The target is the conjugative transfer protein TraI, a relaxase from Gammaproteobacteria.

Target sequence: MQRQQMVNFVKDLPILLTDGDYPDVDHSADGIRVTIQTLRQVANAHGIPAGQLLRGISASDECQFDEGETVLFTAHAKR

Starting antibody Fv, with heavy (HC) and light (LC) chains each numbered sequentially: VH: EVQLVQSGRGLVRPGGSLRLSCAASGFTFSSNPMSWVRQGPGMGLEWVSTIFLSPSLTYYVDSVKGRFTISRDNSKDTLFLHMTSLRAEDTAVYYCAKNGVSLGLLLGFDSWGQGTLVTVSS VL: DIVMTQSPSTLSASVGDRVTITCRASQSIGNYLAWYQQKPGKAPKLLMYKADTLQTGVPSRFSGSGSGTEFTLTISSLQTDDFATYYCQKHRYLPFTFGPGTKVEIK

Computed backbone of the complex, before any changes:
């Protein structure tokens, strides 16, 4: 997957995770928190190597890895 | 101010093709999912298609799958609907619409274009 | 797919009346329901989302309620500007299906 395609896909993840029925997606005032396990499932469903997706997430200013093997997606456009 | 300005009306024979456009302004186009909604004469609203931020993430109502293609050009803030194999039942006003988004949640269509009448007739 | 229905299909009312419109989903959609108003020859206008959250600029006489499978839109005191067709819509869980509409007419 090209770099720009990965950037766009990572920006879609909050919407995809929210529109799906994933039990471990947590919505709060801080944004959306999800497990790495669920992100691996999403990557697989879209034919994306999970390592590639996780690298894309780690490169994003709108995401951060949290304790407990979760990722926080900030709903706000900027940090 | 959010504005969605659509292409003018189209008249097409059955089996024909047409491309609709929708020019956006007043918001960050590339950060919003975009949709098409149609309304047949005297009929209710029907969701037709949605495109996410990723141009390859596209979704369609069953009746148009394989015939319609939604696309976006983020460099020109423009949404498109390419329609092929048109049928009489595709006759409708086609609206482009912007999804609101907050905390990853789609909030319905908070802005609408003026509509484009498409008539499919012999 | 989740089917959206509305009742009544047509409602006759007078200025000042309290009007209630019902929307029903075939399966639970949580609170992810939007309401739209449409006048003849015009694009729809979003009134509210998440069942009861008013869109900016919508008069406070409009209110919404419900969750799960049954939702209502209430106009507390009908005004002349409110004669229109009202649509509900599931705004989560693709496809984003509309209800068939409720036309509010002058009695």
């Amino acid at each position: 997957m090209q770099r720009q395609q990965m950037v766009n896909f990572v920006k879609d993840l909050p919407i995809l995770l929210t529109d799906g029925d994933y039990p471990d997606v947590d919505h709060s005032a801080d944004g959306i928190r999800v497990t790495i396990q669920t992100l691996r499932q999403v990557a697989n469903a879209h034919g994306i190597p999970a390592g590639q997706l996780l690298r894309g997430i780690s490169a994003s200013d709108e995401c951060q890895f949290d304790e407990g093997e979760t990722v926080l997606f900030t709903a706000h456009a900027k940090r | 101010e959010v504005q969605l300005v659509q292409s003018g009306r189209g008249l097409v024979r059955p089996g024909g093709s047409l491309r609709l456009s929708c020019a956006a302004s007043g918001f960050t186009f590339s950060s919003n999912p975009m949709s098409w909604v149609r309304q047949g004469p005297g009929m209710g609203l029907e969701w037709v298609s949605t495109i996410f931020l990723s141009p390859s993430l596209t979704y369609y109502v069953d009746s148009v799958k394989g015939r319609f293609t939604i696309s976006r050009d983020n460099s020109k803030d423009t949404l498109f609907l390419h329609m092929t194999s048109l049928r009489a039942e595709d006759t409708a006003v086609y609206y482009c619409a912007k999804n609101g988004v907050s905390l990853g949640l789609l909030l319905g269509f908070d802005s609408w274009g003026q509509g484009t009448l498409v008539t499919v007739s012999s | 797919d989740i089917v959206m229905t509305q009742s009544p299909s047509t409602l006759s009312a007078s200025v000042g009346d309290r009007v209630t419109i019902t929307c029903r989903a075939s399966q639970s959609i949580g609170n992810y329901l939007a309401w739209y108003q449409q006048k003849p020859g015009k694009a729809p206008k979003l009134l509210m989302y998440k069942a009861d959250t008013l869109q900016t600029g919508v008069p406070s006489r409009f209110s919404g309620s419900g969750s799960g499978t049954e939702f209502t839109l209430t106009i507390s005191s009908l005004q002349t500007d409110d004669f229109a067709t009202y649509y509900c819509q599931k705004h989560r869980y693709l496809p984003f299906t509309f209800g068939p509409g409720t036309k509010v007419e002058i009695k």

All structures and binding effects here are predicted by computation, not measured in a lab.

The first trial is HC F52W + HC L105E, and predicted binding is weaker. In the starting design, which serves as the parent sequence, HC F52 rests against target D12, I15 and L16, while HC L105 touches T18. Tryptophan may crowd the first spot, or glutamate may suit the second poorly, but the mutant has no reliable modelled placement to settle the question.

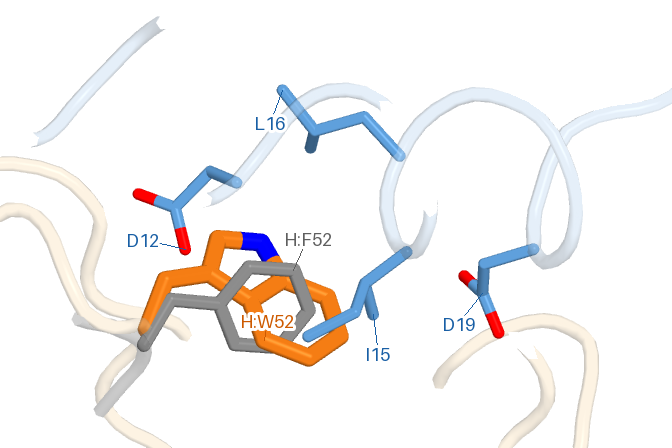
HC F52W near target D12, I15, L16 and D19, with the old side chain in gray, the new one in orange and target residues in blue. These views use one predicted model apiece and draw its polar contacts as dashes; the text follows the consensus of the predictions, so the two can differ.

With HC L53G + HC G104R, computed binding goes down sharply. HC L53 normally lies against target K11 and hydrogen bonds to D12 through its backbone, and the backbone of HC G104 bonds to T18. The mutations strip a side chain from one loop and add a long, charged one to another, leaving the binding geometry uncertain.

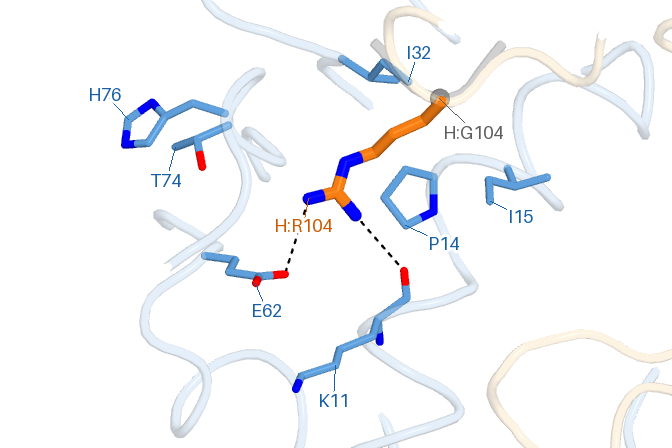
HC G104R with target K11, P14, I15 and E62.

HC L53R + HC G104R is also predicted to bind far worse, again without a dependable pose. Arginine restores bulk at HC 53 but could put a positive charge beside target K11. Since this pair and the previous one both replace the leucine and both include HC G104R, neither tells us which position matters.

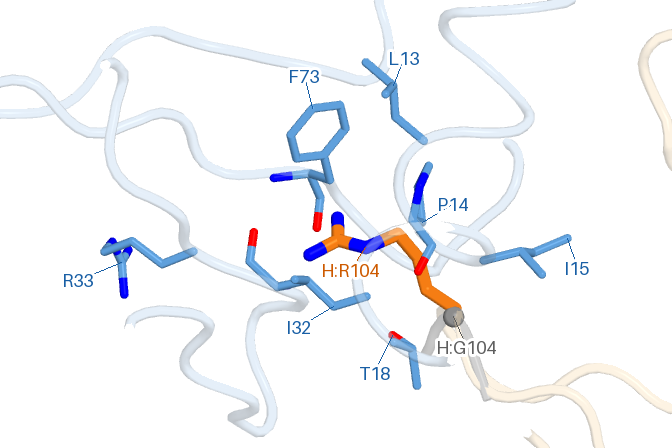
HC G104R laid onto the parent's pose, with target P14, I15, T18 and R33.

HC L103N leaves predicted binding about the same. The leucine, in CDR-H3, touches target A75. Asparagine keeps that contact, reaches G31 and hydrogen bonds to the backbone of S28. The new bond may only repay the cost of taking a polar group out of water, and the parent sequence stays.

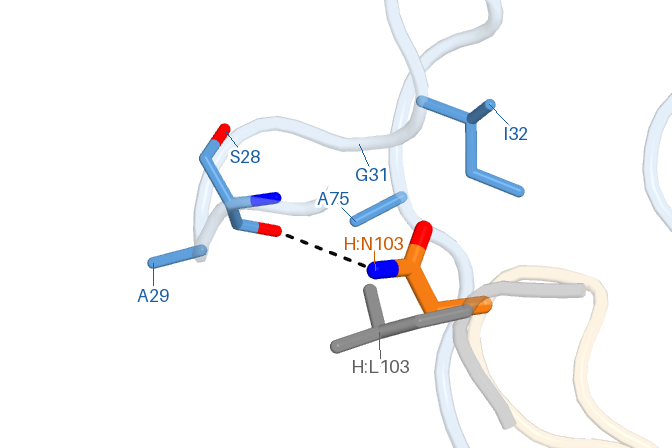
HC L103N beside target S28, G31 and A75.

For HC V101W, computed binding barely moves. Tryptophan leans on target I15 just as valine does, but the antibody shifts. HC L103 picks up target P14 and F73 while HC F52 loses D12, so the larger ring seems to redistribute contacts without improving the fit.

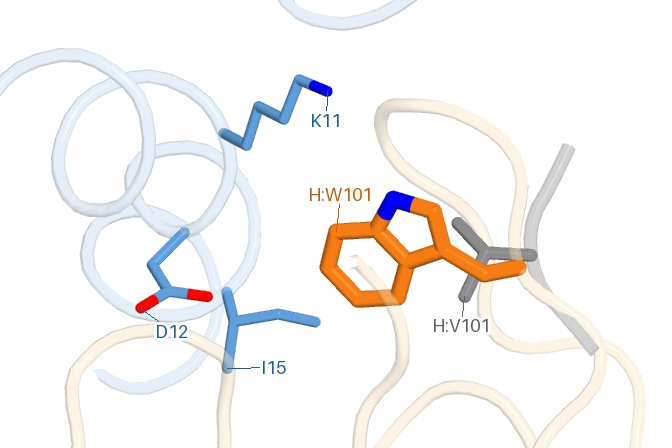
HC V101W near target K11, D12 and I15, with the old binder laid onto the new pose.

HC G104R + LC Y93W is predicted to bind about as well as the parent sequence. The arginine gives up glycine's bond to target T18, but forms a salt bridge with E62 and lies against P14 and F73. The tryptophan retains tyrosine's backbone bond to D19 and adds a bond to the backbone of T18. Arginine can therefore fit at HC 104, at least with this partner, which makes losing HC L53 the likelier cause of the two large drops.

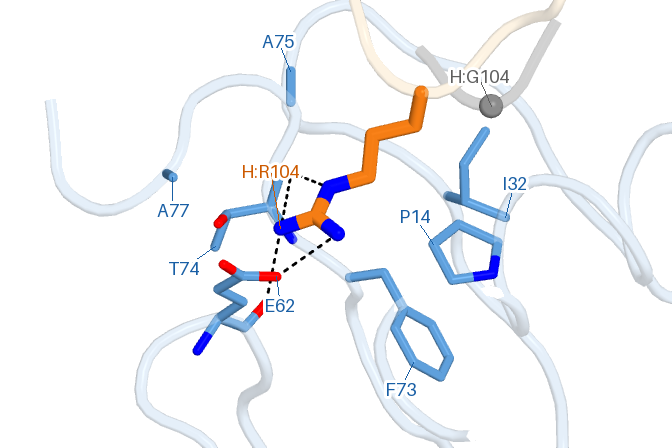
HC G104R among target P14, E62, F73 and T74.

HC F52I + LC R92Y is predicted to destabilize the complex severely. It replaces both the aromatic ring over target I15 and L16 and the arginine that hydrogen bonds to the backbone of T18 and G20. No convincing pose emerges, so either loss could be responsible.

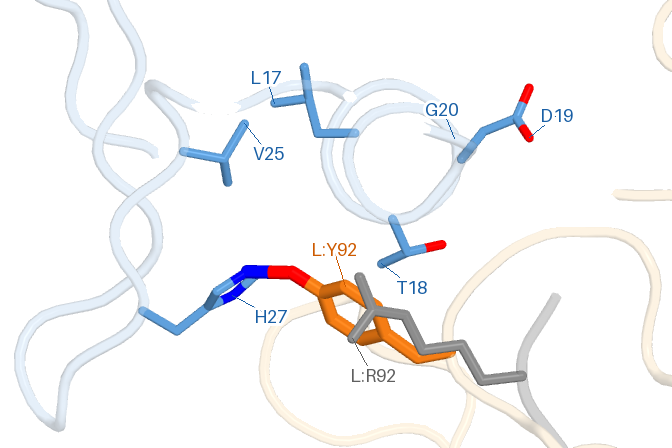
LC R92Y near target T18, D19 and G20.

With HC V101T + LC R92Y, predicted binding is essentially unchanged. Threonine loses valine's hold on target I15, and the antibody moves. The tyrosine leaves arginine's partners to rest on P14 and I32 and bond to the backbone of F73, while HC Y59 reaches I15 and D19. That LC R92Y is tolerated here casts suspicion on HC F52I in the previous trial, though the changed pose clouds the comparison.

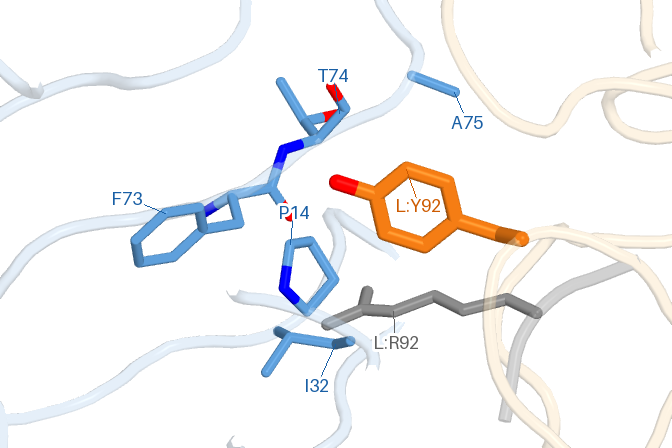
LC R92Y with target P14, I32 and F73, with the old binder laid onto the new pose.

HC L106F + LC L94V makes no real difference to computed binding. Phenylalanine covers target I15 as leucine does. At LC 94, where leucine only grazes D19, valine makes a backbone hydrogen bond to it. Both swaps are hydrophobic for hydrophobic, and neither offers that aspartate an opposite charge.

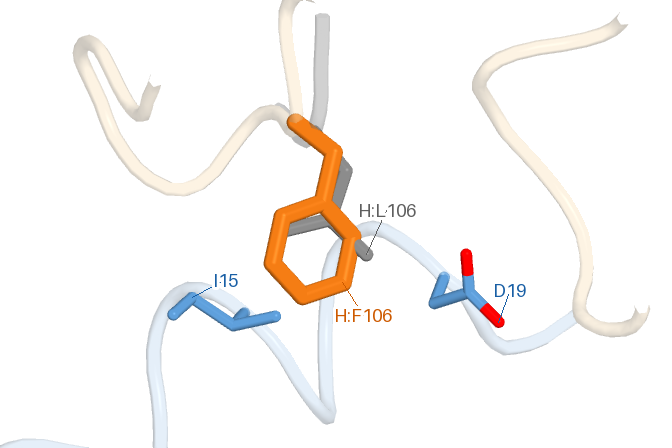
HC L106F next to target I15 and D19.

Predicted binding also holds steady with HC S54Y. The serine hydrogen bonds to target D12 and to the backbone of N8 and F9. Tyrosine keeps only the bond from its own backbone to D12, but spreads over Q5, F9 and I48. This looks like an even trade of hydrogen bonds for packing.

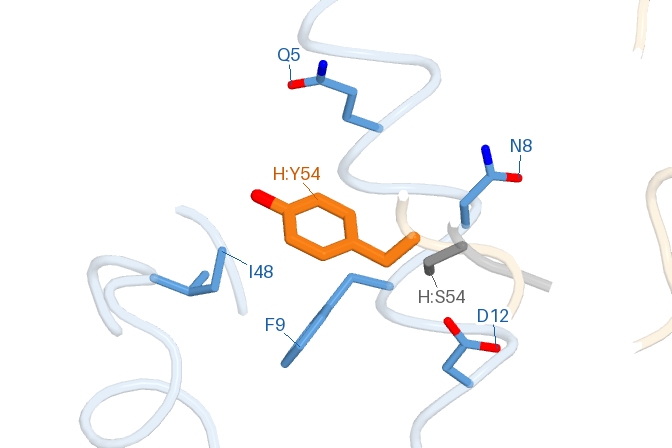
HC S54Y against target Q5, F9, D12 and I48.

HC S54N is predicted to bind worse, and its placement is uncertain. Size alone cannot be the reason, since tyrosine fits. Perhaps asparagine can neither reproduce the geometry of serine's hydrogen bonds nor compensate with a ring's broad surface. The starting design remains the parent sequence.

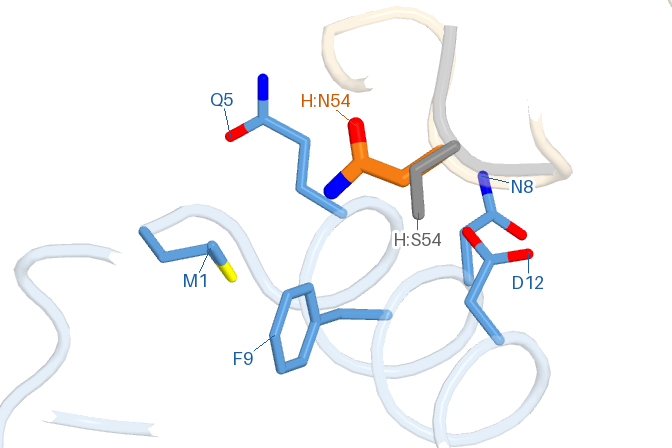
HC S54N near target N8, F9 and D12.

With HC S31D + LC L94K, predicted binding is much stronger. HC S31 has no lasting contact with the target, whereas aspartate forms a salt bridge with K11 and a backbone hydrogen bond to R79. LC K94 turns leucine's glancing contact with D19 into a salt bridge plus a backbone bond. CDR-H3 also gains contacts with target K78 and R79.

Valine makes that same backbone bond at LC 94 with no benefit in its trial, so charge pairing is the more plausible explanation, although the two mutations cannot be credited separately. Both enter the parent sequence.

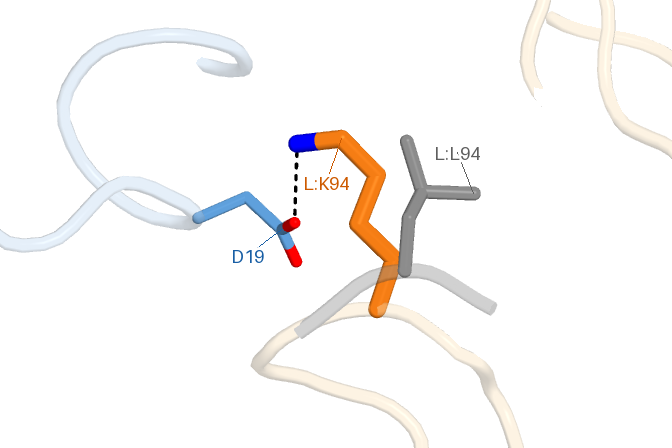
LC L94K beside target D19.

HC P33Y is predicted to stabilize the complex further. In the current parent sequence, the proline hardly reaches target I15. Tyrosine packs against both I15 and D12 and hydrogen bonds to D12, a good match for a helix face with a hydrophobic residue next to an acidic one. This apparently outweighs the loss of HC V101's contact with I15 and of the backbone bonds from HC D31 and HC V101 to R79. The mutation is kept.

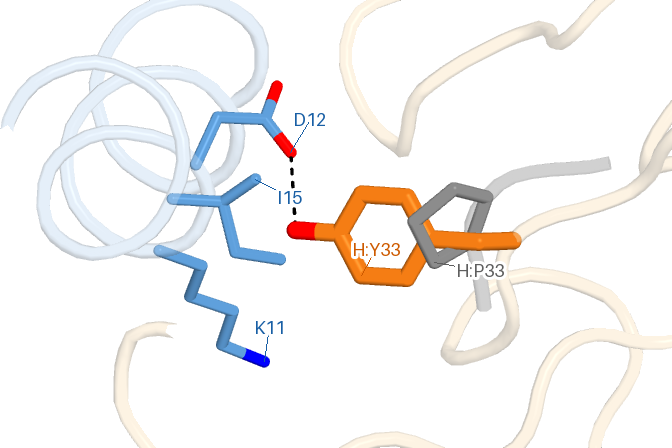
HC P33Y with target K11, D12 and I15.

LC R92T has little effect on computed binding. Arginine lies along target T18 and bonds to its backbone, while the shorter threonine only brushes it. The neighboring LC Y93 trades its backbone bond to D19 for packing on T18 and D19, which may make up the difference. The arginine stays.

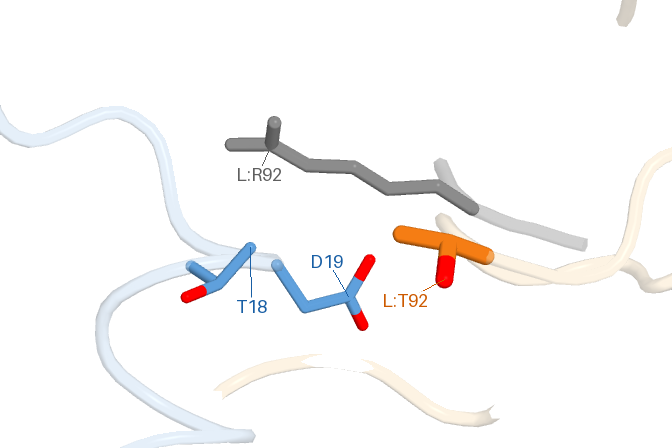
LC R92T near target T18 and D19.

With HC L57I, the antibody is predicted to bind neither better nor worse. Isoleucine preserves leucine's contacts with target F9, D12 and L16 and adds H46. This largely hydrophobic patch seems to accept either branching pattern, and the mutation is not carried forward.

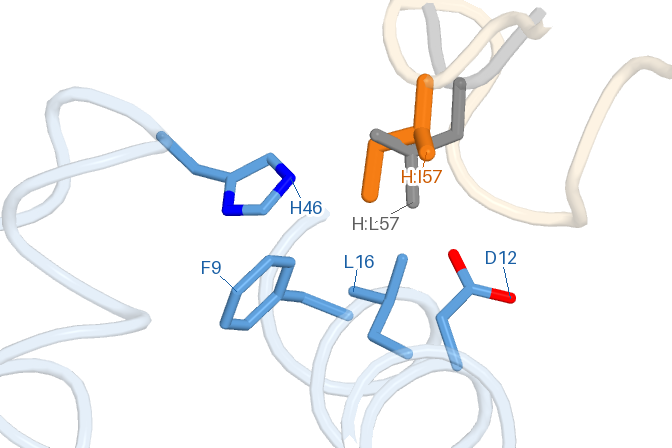
HC L57I against target F9, D12, L16 and H46.

Computed binding goes up with HC L103N + LC Q55E. In this parent sequence, HC L103 packs broadly on target P14, G31, I32 and F73 through A75. Asparagine keeps only A75 of these, retains a backbone bond to H27 and adds a bond to the backbone of S28. LC Q55 makes no consistent contact, but glutamate forms a salt bridge with K78. Nearby, HC S102 bonds to the backbone of target H76, and HC V101 regains its bond to R79.

HC L103N alone is neutral in the starting design, which points toward the salt bridge, but the background has changed and LC Q55E is not tested alone. Both mutations join the parent sequence.

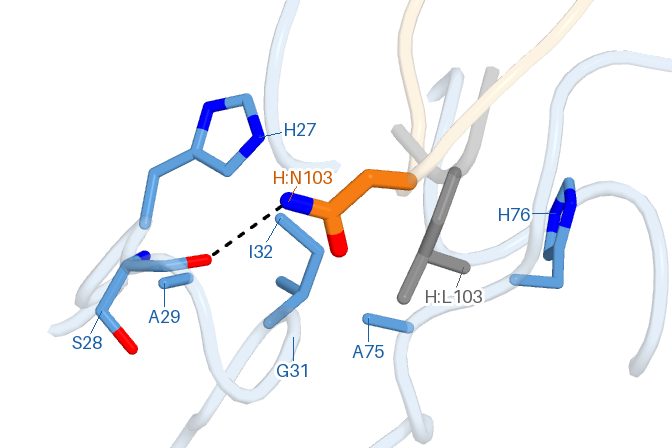
HC L103N with target H27, S28 and A75.

On this updated parent sequence, LC R92T again leaves predicted binding about level. Threonine gives up arginine's hydrogen bond and most of its contact with target T18, and LC Y93 once more exchanges its backbone bond for packing on T18 and D19. The repeat suggests that the arginine is dispensable here, but that nothing is gained by shortening it. The mutation is set aside.

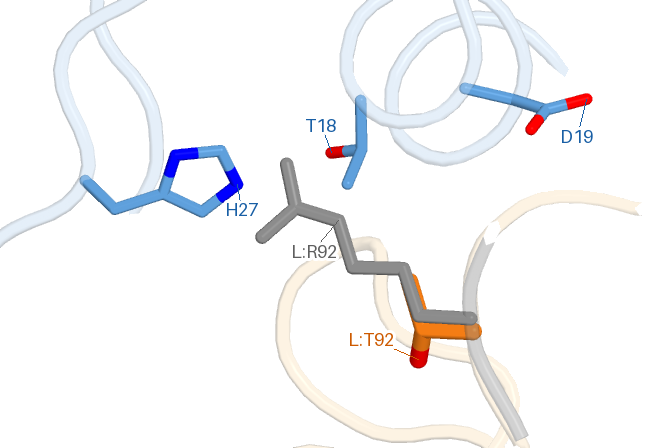
LC R92T near target T18, D19 and H27.

The best design overall carries HC S31D + HC P33Y + HC L103N + LC Q55E + LC L94K. It is predicted to bind far better than the starting design, with a confidently modelled interface.

Final sequence: VH: EVQLVQSGRGLVRPGGSLRLSCAASGFTFSDNYMSWVRQGPGMGLEWVSTIFLSPSLTYYVDSVKGRFTISRDNSKDTLFLHMTSLRAEDTAVYYCAKNGVSNGLLLGFDSWGQGTLVTVSS VL: DIVMTQSPSTLSASVGDRVTITCRASQSIGNYLAWYQQKPGKAPKLLMYKADTLETGVPSRFSGSGSGTEFTLTISSLQTDDFATYYCQKHRYKPFTFGPGTKVEIK

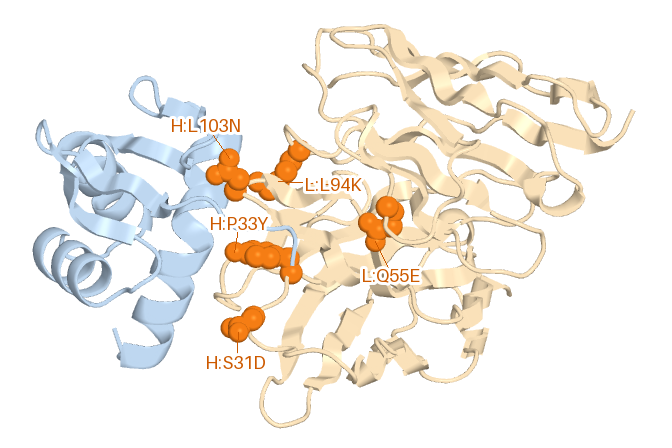
The whole final complex, with the target in pale blue, the binder in pale orange and the side chains that differ from the start as orange spheres.

The predictions favor a binder that covers the target's helical patch at F9, I15 and L16 with hydrophobic side chains and answers the charges around it. HC F52, HC L53, HC L57 and HC L106 supply the packing, with isoleucine an equal option at HC 57. Tyrosine at HC 33, the one mutation that improves predicted binding when tried alone, covers I15 and hydrogen bonds to D12, which HC S54 also holds. The favored charges are an acid at HC 31 for target K11, a base at LC 94 for D19, and an acid at LC 55 that joins HC D110 at K78. CDR-H3 adds hydrogen bonds, with HC S102 and HC N103 reaching the target backbone at H76 and S28.

The predictions argue against asparagine at HC 54 and, less firmly because the evidence comes from paired mutations, against replacing HC F52 or HC L53 or putting glutamate at HC 105. Extra bulk where I15 is already covered, at HC 101 or HC 106, brings no computed gain. The predicted improvements come instead where an underused position is given a side chain that complements the target residue facing it.